# Editing a nanobody against a LysR family transcriptional regulator

The site on this LysR family transcriptional regulator poses a problem of mixed chemistry. Its largely helical surface sets aromatic and aliphatic side chains among acidic and basic ones, so a binder must cover the nonpolar patches without leaving buried charges unpaired.

Target sequence: MAKSDNLNRLAYFVAVFETGSFTLAAERLGVGKSIVSRQITQLERELGVFLLVRTTRKVAPSKAGQVFYMRCRKILALADQAFAEMSRMKTALQ

Starting nanobody (VHH): QVQLQESGGGLVQAGGSLRLSCAASGTTFSTKNVGWYRQAPGKERELVAGIVISGSTFYADSVKGRFTISRDNAKNTVYLQMNSLKPEDTAVYYCAVARPSYFGIYYEPAYWGQGTQVTVSS

Structure prediction before any mutation:
Amino acid sequence: MAKSDNLNRLAYFVAVFETGSFTLAAERLGVGKSIVSRQITQLERELGVFLLVRTTRKVAPSKAGQVFYMRCRKILALADQAFAEMSRMKTALQ
Amino acid sequence: QVQLQESGGGLVQAGGSLRLSCAASGTTFSTKNVGWYRQAPGKERELVAGIVISGSTFYADSVKGRFTISRDNAKNTVYLQMNSLKPEDTAVYYCAVARPSYFGIYYEPAYWGQGTQVTVSS
């Protein structure tokens, strides 16, 4: 699997971290629940660490997951800002 | 209309503790990502700690092990317990509630409190 696919997987991981639920994350992202789970599992394999652990009641982050989330926030915020800037330029040119 | 009010700041000696509170109206903290940020003179506002919808928490490296964020849903209040305070923790502390970003991929701070001053003397 290409390493560039991991960039999209950051969004899947962030959504699960924030919601605590594969189902709610899938709804936020507009994708199938099984896709979210598979993509995060593949990301964990490529990093060599677990980012999420299951508890008796919910999905929870590991210590590595908490650290990785801090980095993912910055990456996704910059990407979102870039898209938002382009949308504002489209409106201003009309 | 969302309104956030911080309290609990003040002057404290290095090594001491403070507990900040953020009470909200017009929004419900149990369904939102909430963060504490701080801004020291001449510096950019920085994330200190956060608690997400699921209840999971995260911290900036500079405060990990010393600060604890928590949420009391019954009081619609978020707390920041600050222990082992250092002079470099001196800043105005703000709470913020996130909203979905432009594409809904990331939740970003959208509503801010007025801030509470924390001053740590050596």

The structures and binding effects described here are inferred by computation, not measured. Numbering runs sequentially along each chain and follows no antibody scheme. Every edit is made in the binder's parent sequence, the best design so far, and compared with it.

## F58W

F58W in CDR2 comes out far behind in the prediction. The parent's phenylalanine rests against target Y69, M70 and R73, whereas the tryptophan variant finds no reliable binding position. The larger ring may not fit there, and F58 stays.

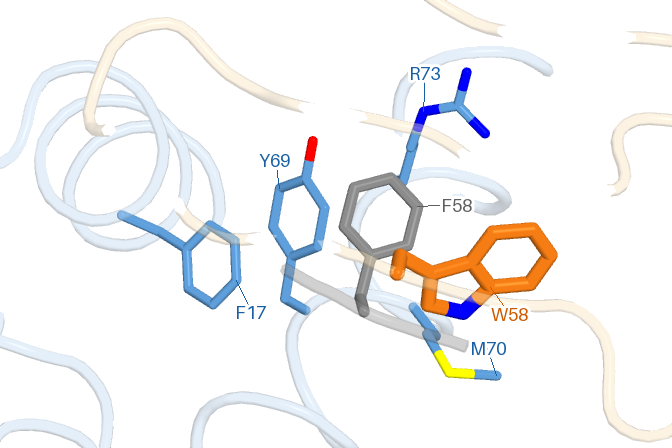
F58W beside target F17, Y69, M70 and R73, with the old side chain gray, the new one orange and target residues blue. In every panel, a dashed line is a polar contact in that particular model; the description keeps to bonds found in a majority of the models.

## F58M

F58M is a poorer predicted binder. Methionine still reaches target Y69 and M70 but loses R73, and binder S56 comes off target P61. A flexible chain probably cannot replace a flat ring against arginine. With tryptophan also behind, the position seems to need both the shape and size of phenylalanine, which remains.

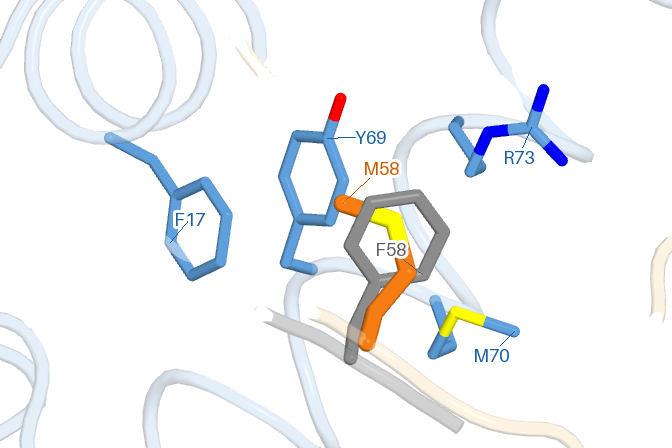
F58M with target F17, Y69, M70 and R73.

## V52T

Computed binding goes down with V52T in CDR2. Valine touches target F17, E18 and Y69; threonine adds a hydrogen bond to the E18 backbone but loses Y69. The two side chains have similar shapes, which suggests that nonpolar character is worth more here than the added bond. V52 is retained.

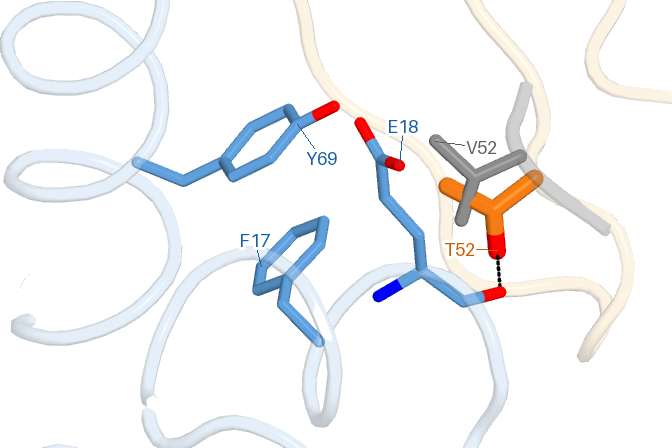
V52T with target F17, E18 and Y69.

## Y107I

Y107I in CDR3 ranks higher and becomes the parent sequence. Tyrosine lies against target R28, while isoleucine settles onto R73, L76 and A77 and hydrogen-bonds to R73 through its backbone.

Elsewhere, binder R99 gains a salt bridge with target D80, binder I105 reaches target A15, and binder E108 no longer sits close to the like charge of D80. The compact side chain appears to let the whole loop seat better.

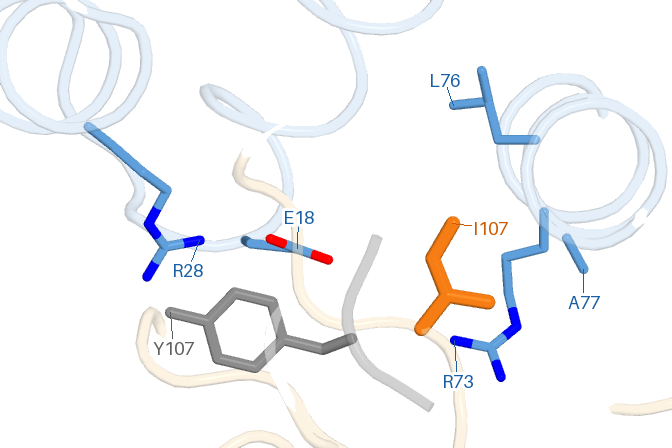
Y107I with target E18, R28, R73, L76 and A77.

## V52R

V52R is predicted to weaken binding sharply and is dropped. Valine's packing against target F17 and E18 gives way to a model with no dependable docking. Although arginine could in principle pair with E18, this result and the threonine result both suggest a site suited to a small nonpolar side chain.

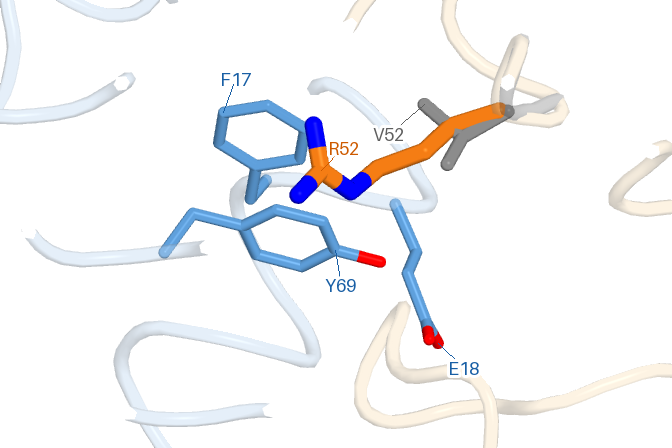
V52R laid onto the parent's pose, with target F17, E18 and Y69.

## S54D

S54D in CDR2 ranks far lower, so serine stays. S54 hydrogen-bonds to the backbone of target F17, makes a backbone-to-backbone bond with E18 and touches T19. With aspartate, the placement of the binder becomes uncertain. A carboxylate cannot donate a hydrogen bond as the hydroxyl does, and it may be repelled by E18.

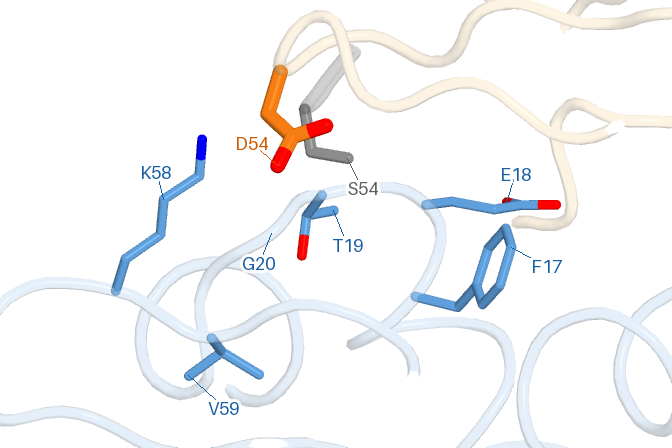
S54D with target F17, E18, T19 and G20.

## I105L

I105L in CDR3 leaves predicted binding about level and is not adopted. Leucine keeps isoleucine's contacts with target V14, A15 and L76 and adds A11, but binder E108 moves near target D80 again. The wider nonpolar contact brings no evident net benefit.

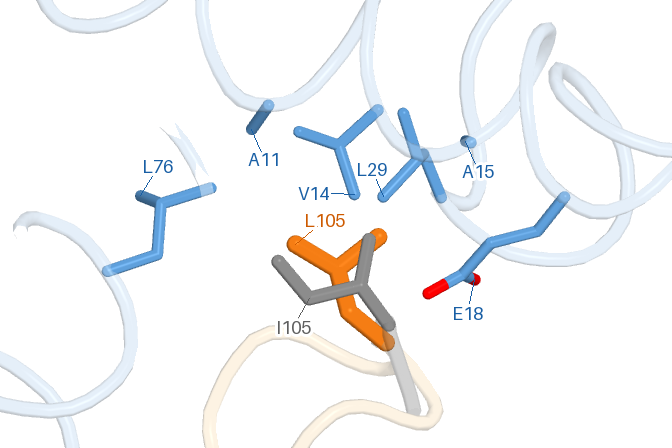
I105L with target A11, V14, A15 and L76.

## I105V

I105V comes out ahead in the prediction and is carried forward. Valine holds on to target V14 and A15 but gives up L76. Binder F103 now packs against L76, and binder E108 against target A77. Shortening the side chain plausibly makes room for the rest of the loop, which the same-sized leucine would not do.

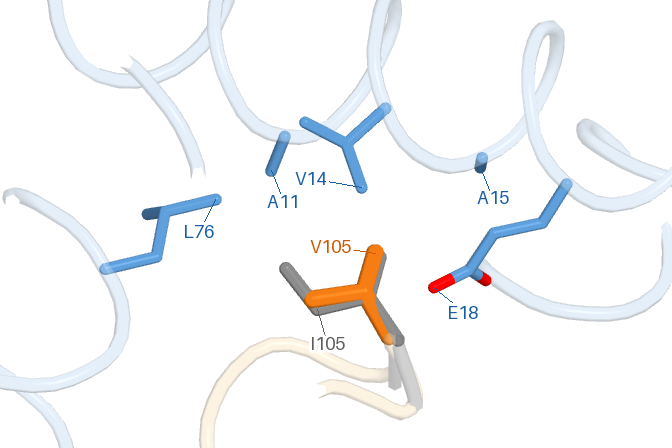
I105V with target V14, A15 and L76.

## Y59E

Y59E in CDR2 ranks about the same, and the parent sequence stands. Tyrosine and glutamate each only graze target M70, which probably explains why so large a chemical change matters so little.

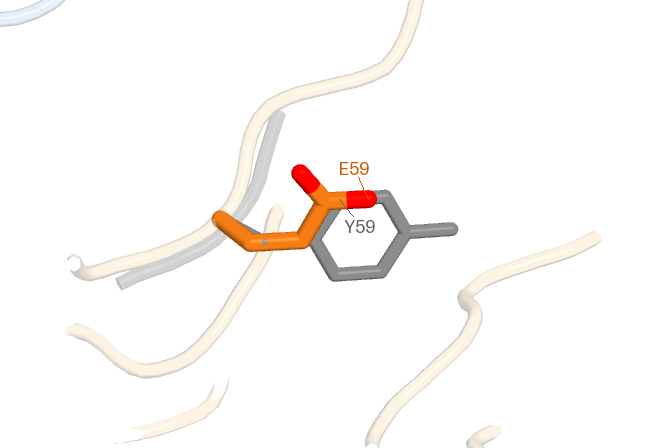
Y59E, with no target residue close enough to be drawn.

## Y102F

Computed binding is essentially unchanged by Y102F in CDR3. Either residue lays its ring against target F83 and A84 and hydrogen-bonds to D80 through its backbone. The hydroxyl looks dispensable, but removing it gains nothing, so Y102 remains.

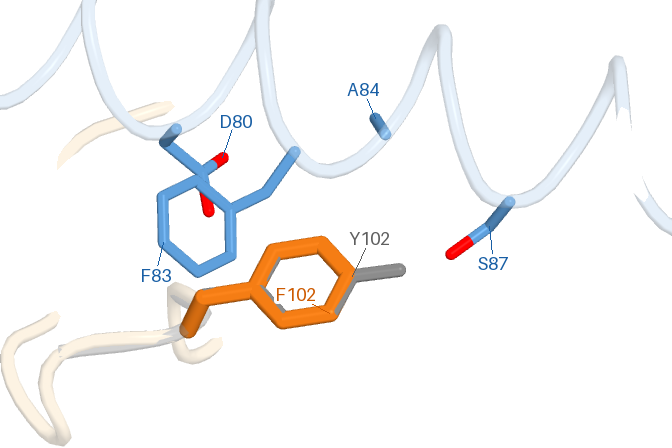
Y102F with target D80, F83, A84 and S87.

## R99N

R99N in CDR3 is a much poorer predicted binder and is set aside. Arginine forms a salt bridge with target D80, while the shorter, neutral asparagine makes no lasting contact with the target. Binder E108 also approaches D80, and new packing of framework L47 against target R73 does not compensate. The likely cost is leaving the D80 charge without its positive partner.

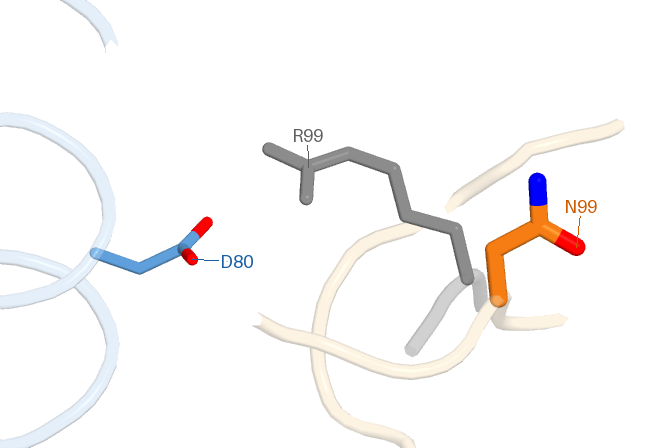
R99N with target D80.

## S56Y

S56Y in CDR2 comes out roughly even in the prediction and is not kept. Tyrosine preserves serine's contacts with target F17 and P61, adds A60 and hydrogen-bonds to the V59 backbone. Binder S54 also gains a bond to the backbone of target E18. There is room for a ring, but the contacts do not explain why it brings no gain.

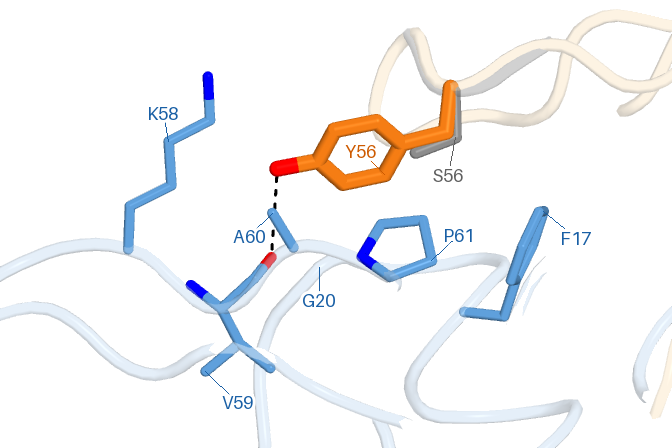
S56Y with target F17, V59, A60 and P61.

## I107L

I107L ranks lower, leaving isoleucine in place. Both isomers pack against target R73, L76 and A77 and make the backbone bond to R73, and the variant adds contact between binder V105 and target E18. These contacts do not account for the drop. One possibility is that isoleucine's branch at the beta carbon helps shape the loop.

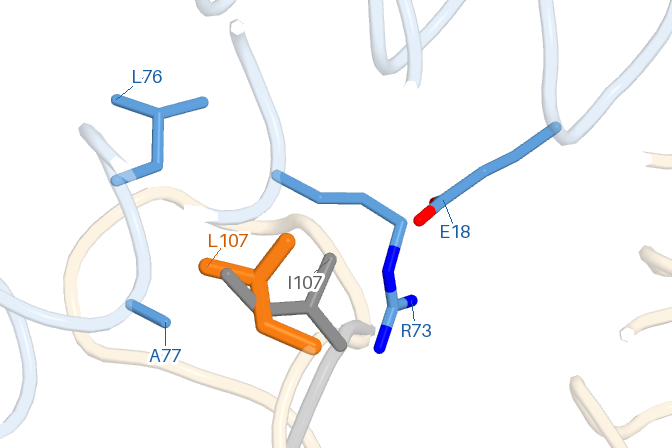
I107L with target E18, R73, L76 and A77.

## I107T

With I107T, computed binding holds about steady, and the parent sequence is unchanged. Threonine keeps the packing and backbone bond with target R73 but loses L76 and A77, while binder E108 nears target D80. Threonine is beta-branched like isoleucine, and tyrosine and leucine are not, so branching may matter more here than nonpolar coverage.

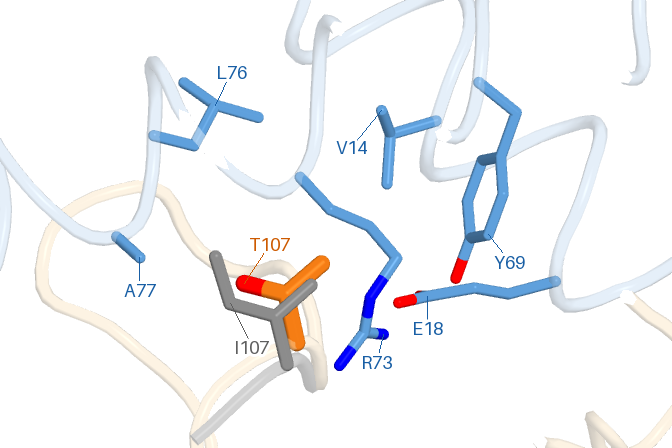
I107T with target R73, L76 and A77.

## Y106W

Y106W in CDR3 is predicted to weaken binding, so tyrosine stays. Both residues lie against target R28 and hydrogen-bond to E18 through the backbone. The unchanged contacts leave the loss unexplained, though the bulkier ring may fit less comfortably.

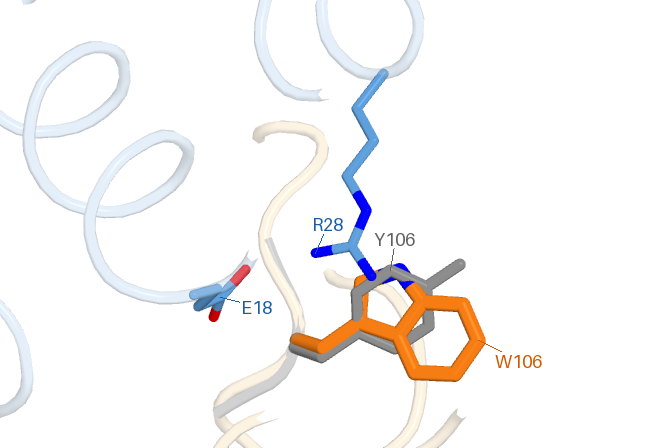
Y106W with target E18 and R28.

## S54I

S54I comes out behind in the prediction and is discarded. Isoleucine touches target T19 and G20 but loses serine's hydrogen bonds to F17 and E18, and neighbouring binder I53 loses its own backbone bond to E18. Binder L47 gains contact with target R73, while binder E108 approaches target D80. Like aspartate, isoleucine has no side-chain donor, supporting the idea that this turn depends on a small hydroxyl-bearing residue.

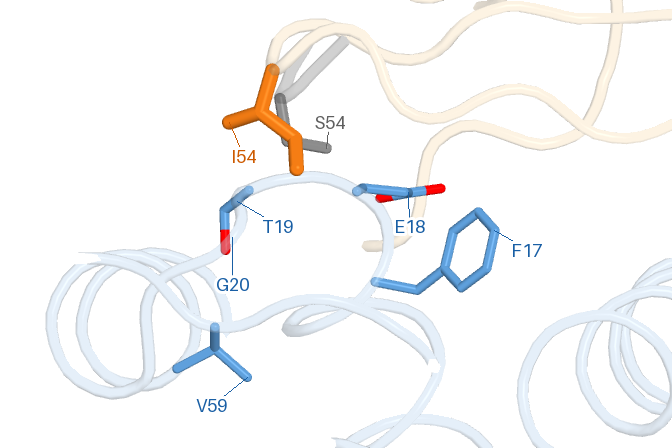
S54I with target F17, E18, T19 and G20.

## P100E

Computed binding goes up with P100E in CDR3, and the edit is kept. Neither proline nor glutamate makes steady contact with the target, so the contacts offer no explanation. Removing proline's backbone constraint might help the loop beside binder R99, though an effect of the added charge cannot be excluded.

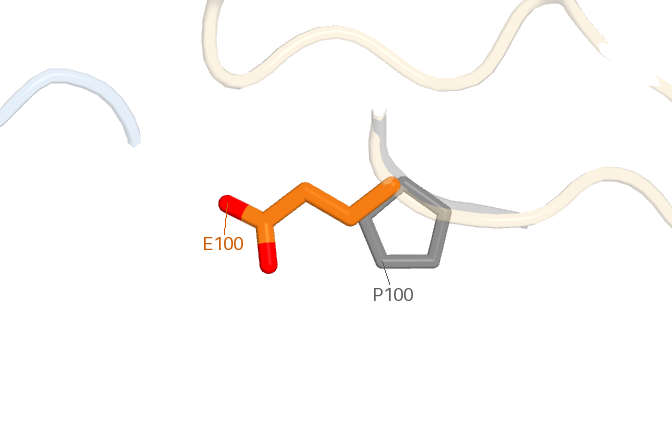
P100E, with no target residue close enough to be drawn.

## The final design

The best design overall carries Y107I, I105V and P100E, all in CDR3. It is a far better predicted binder than the starting nanobody, and its interface is modelled with confidence.

Final sequence: QVQLQESGGGLVQAGGSLRLSCAASGTTFSTKNVGWYRQAPGKERELVAGIVISGSTFYADSVKGRFTISRDNAKNTVYLQMNSLKPEDTAVYYCAVARESYFGVYIEPAYWGQGTQVTVSS

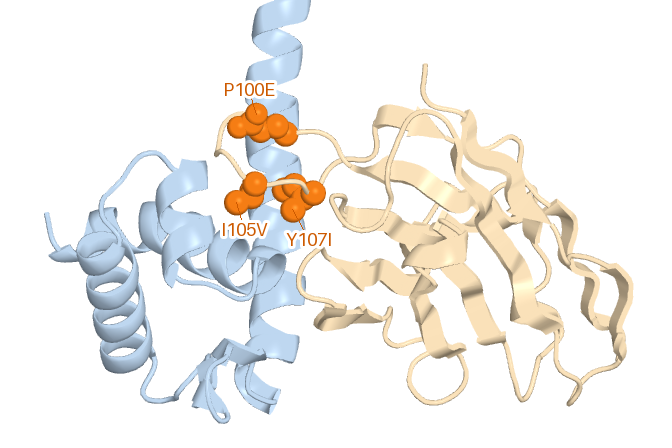
The final complex, with the target pale blue, the binder pale orange and the side chains that differ from the start as orange spheres.

## What the predictions favor for this target

Around target F17 and E18, the predictions favor small, closely fitted residues: nonpolar valine at binder position 52 and hydrogen-bonding serine at 54. Binder N33 and the backbones of I53 and Y106 also bond to E18, although 33 and 53 are not varied here. Target Y69, M70 and R73 are best covered by phenylalanine at binder position 58.

In CDR3, the models favor arginine at 99 to pair with target D80, and the aromatic rings at 102 and 103 rest against target F83. Short valine at 105 suits target V14 and A15, tyrosine at 106 suits R28, and beta-branched isoleucine or threonine at 107 suits R73. Glutamate is preferred to proline at 100, for reasons that remain unclear.

The predictions argue against tryptophan at binder positions 58 and 106, methionine at 58, polar or charged replacements at 52, aspartate or isoleucine at 54, leucine or tyrosine at 107, and loss of the charge at 99. Positions 56 and 59 tolerate the changes tried without benefiting from them. Extra contacts alone do not reliably improve computed binding at this site, where side-chain fit and charge pairing appear to matter more.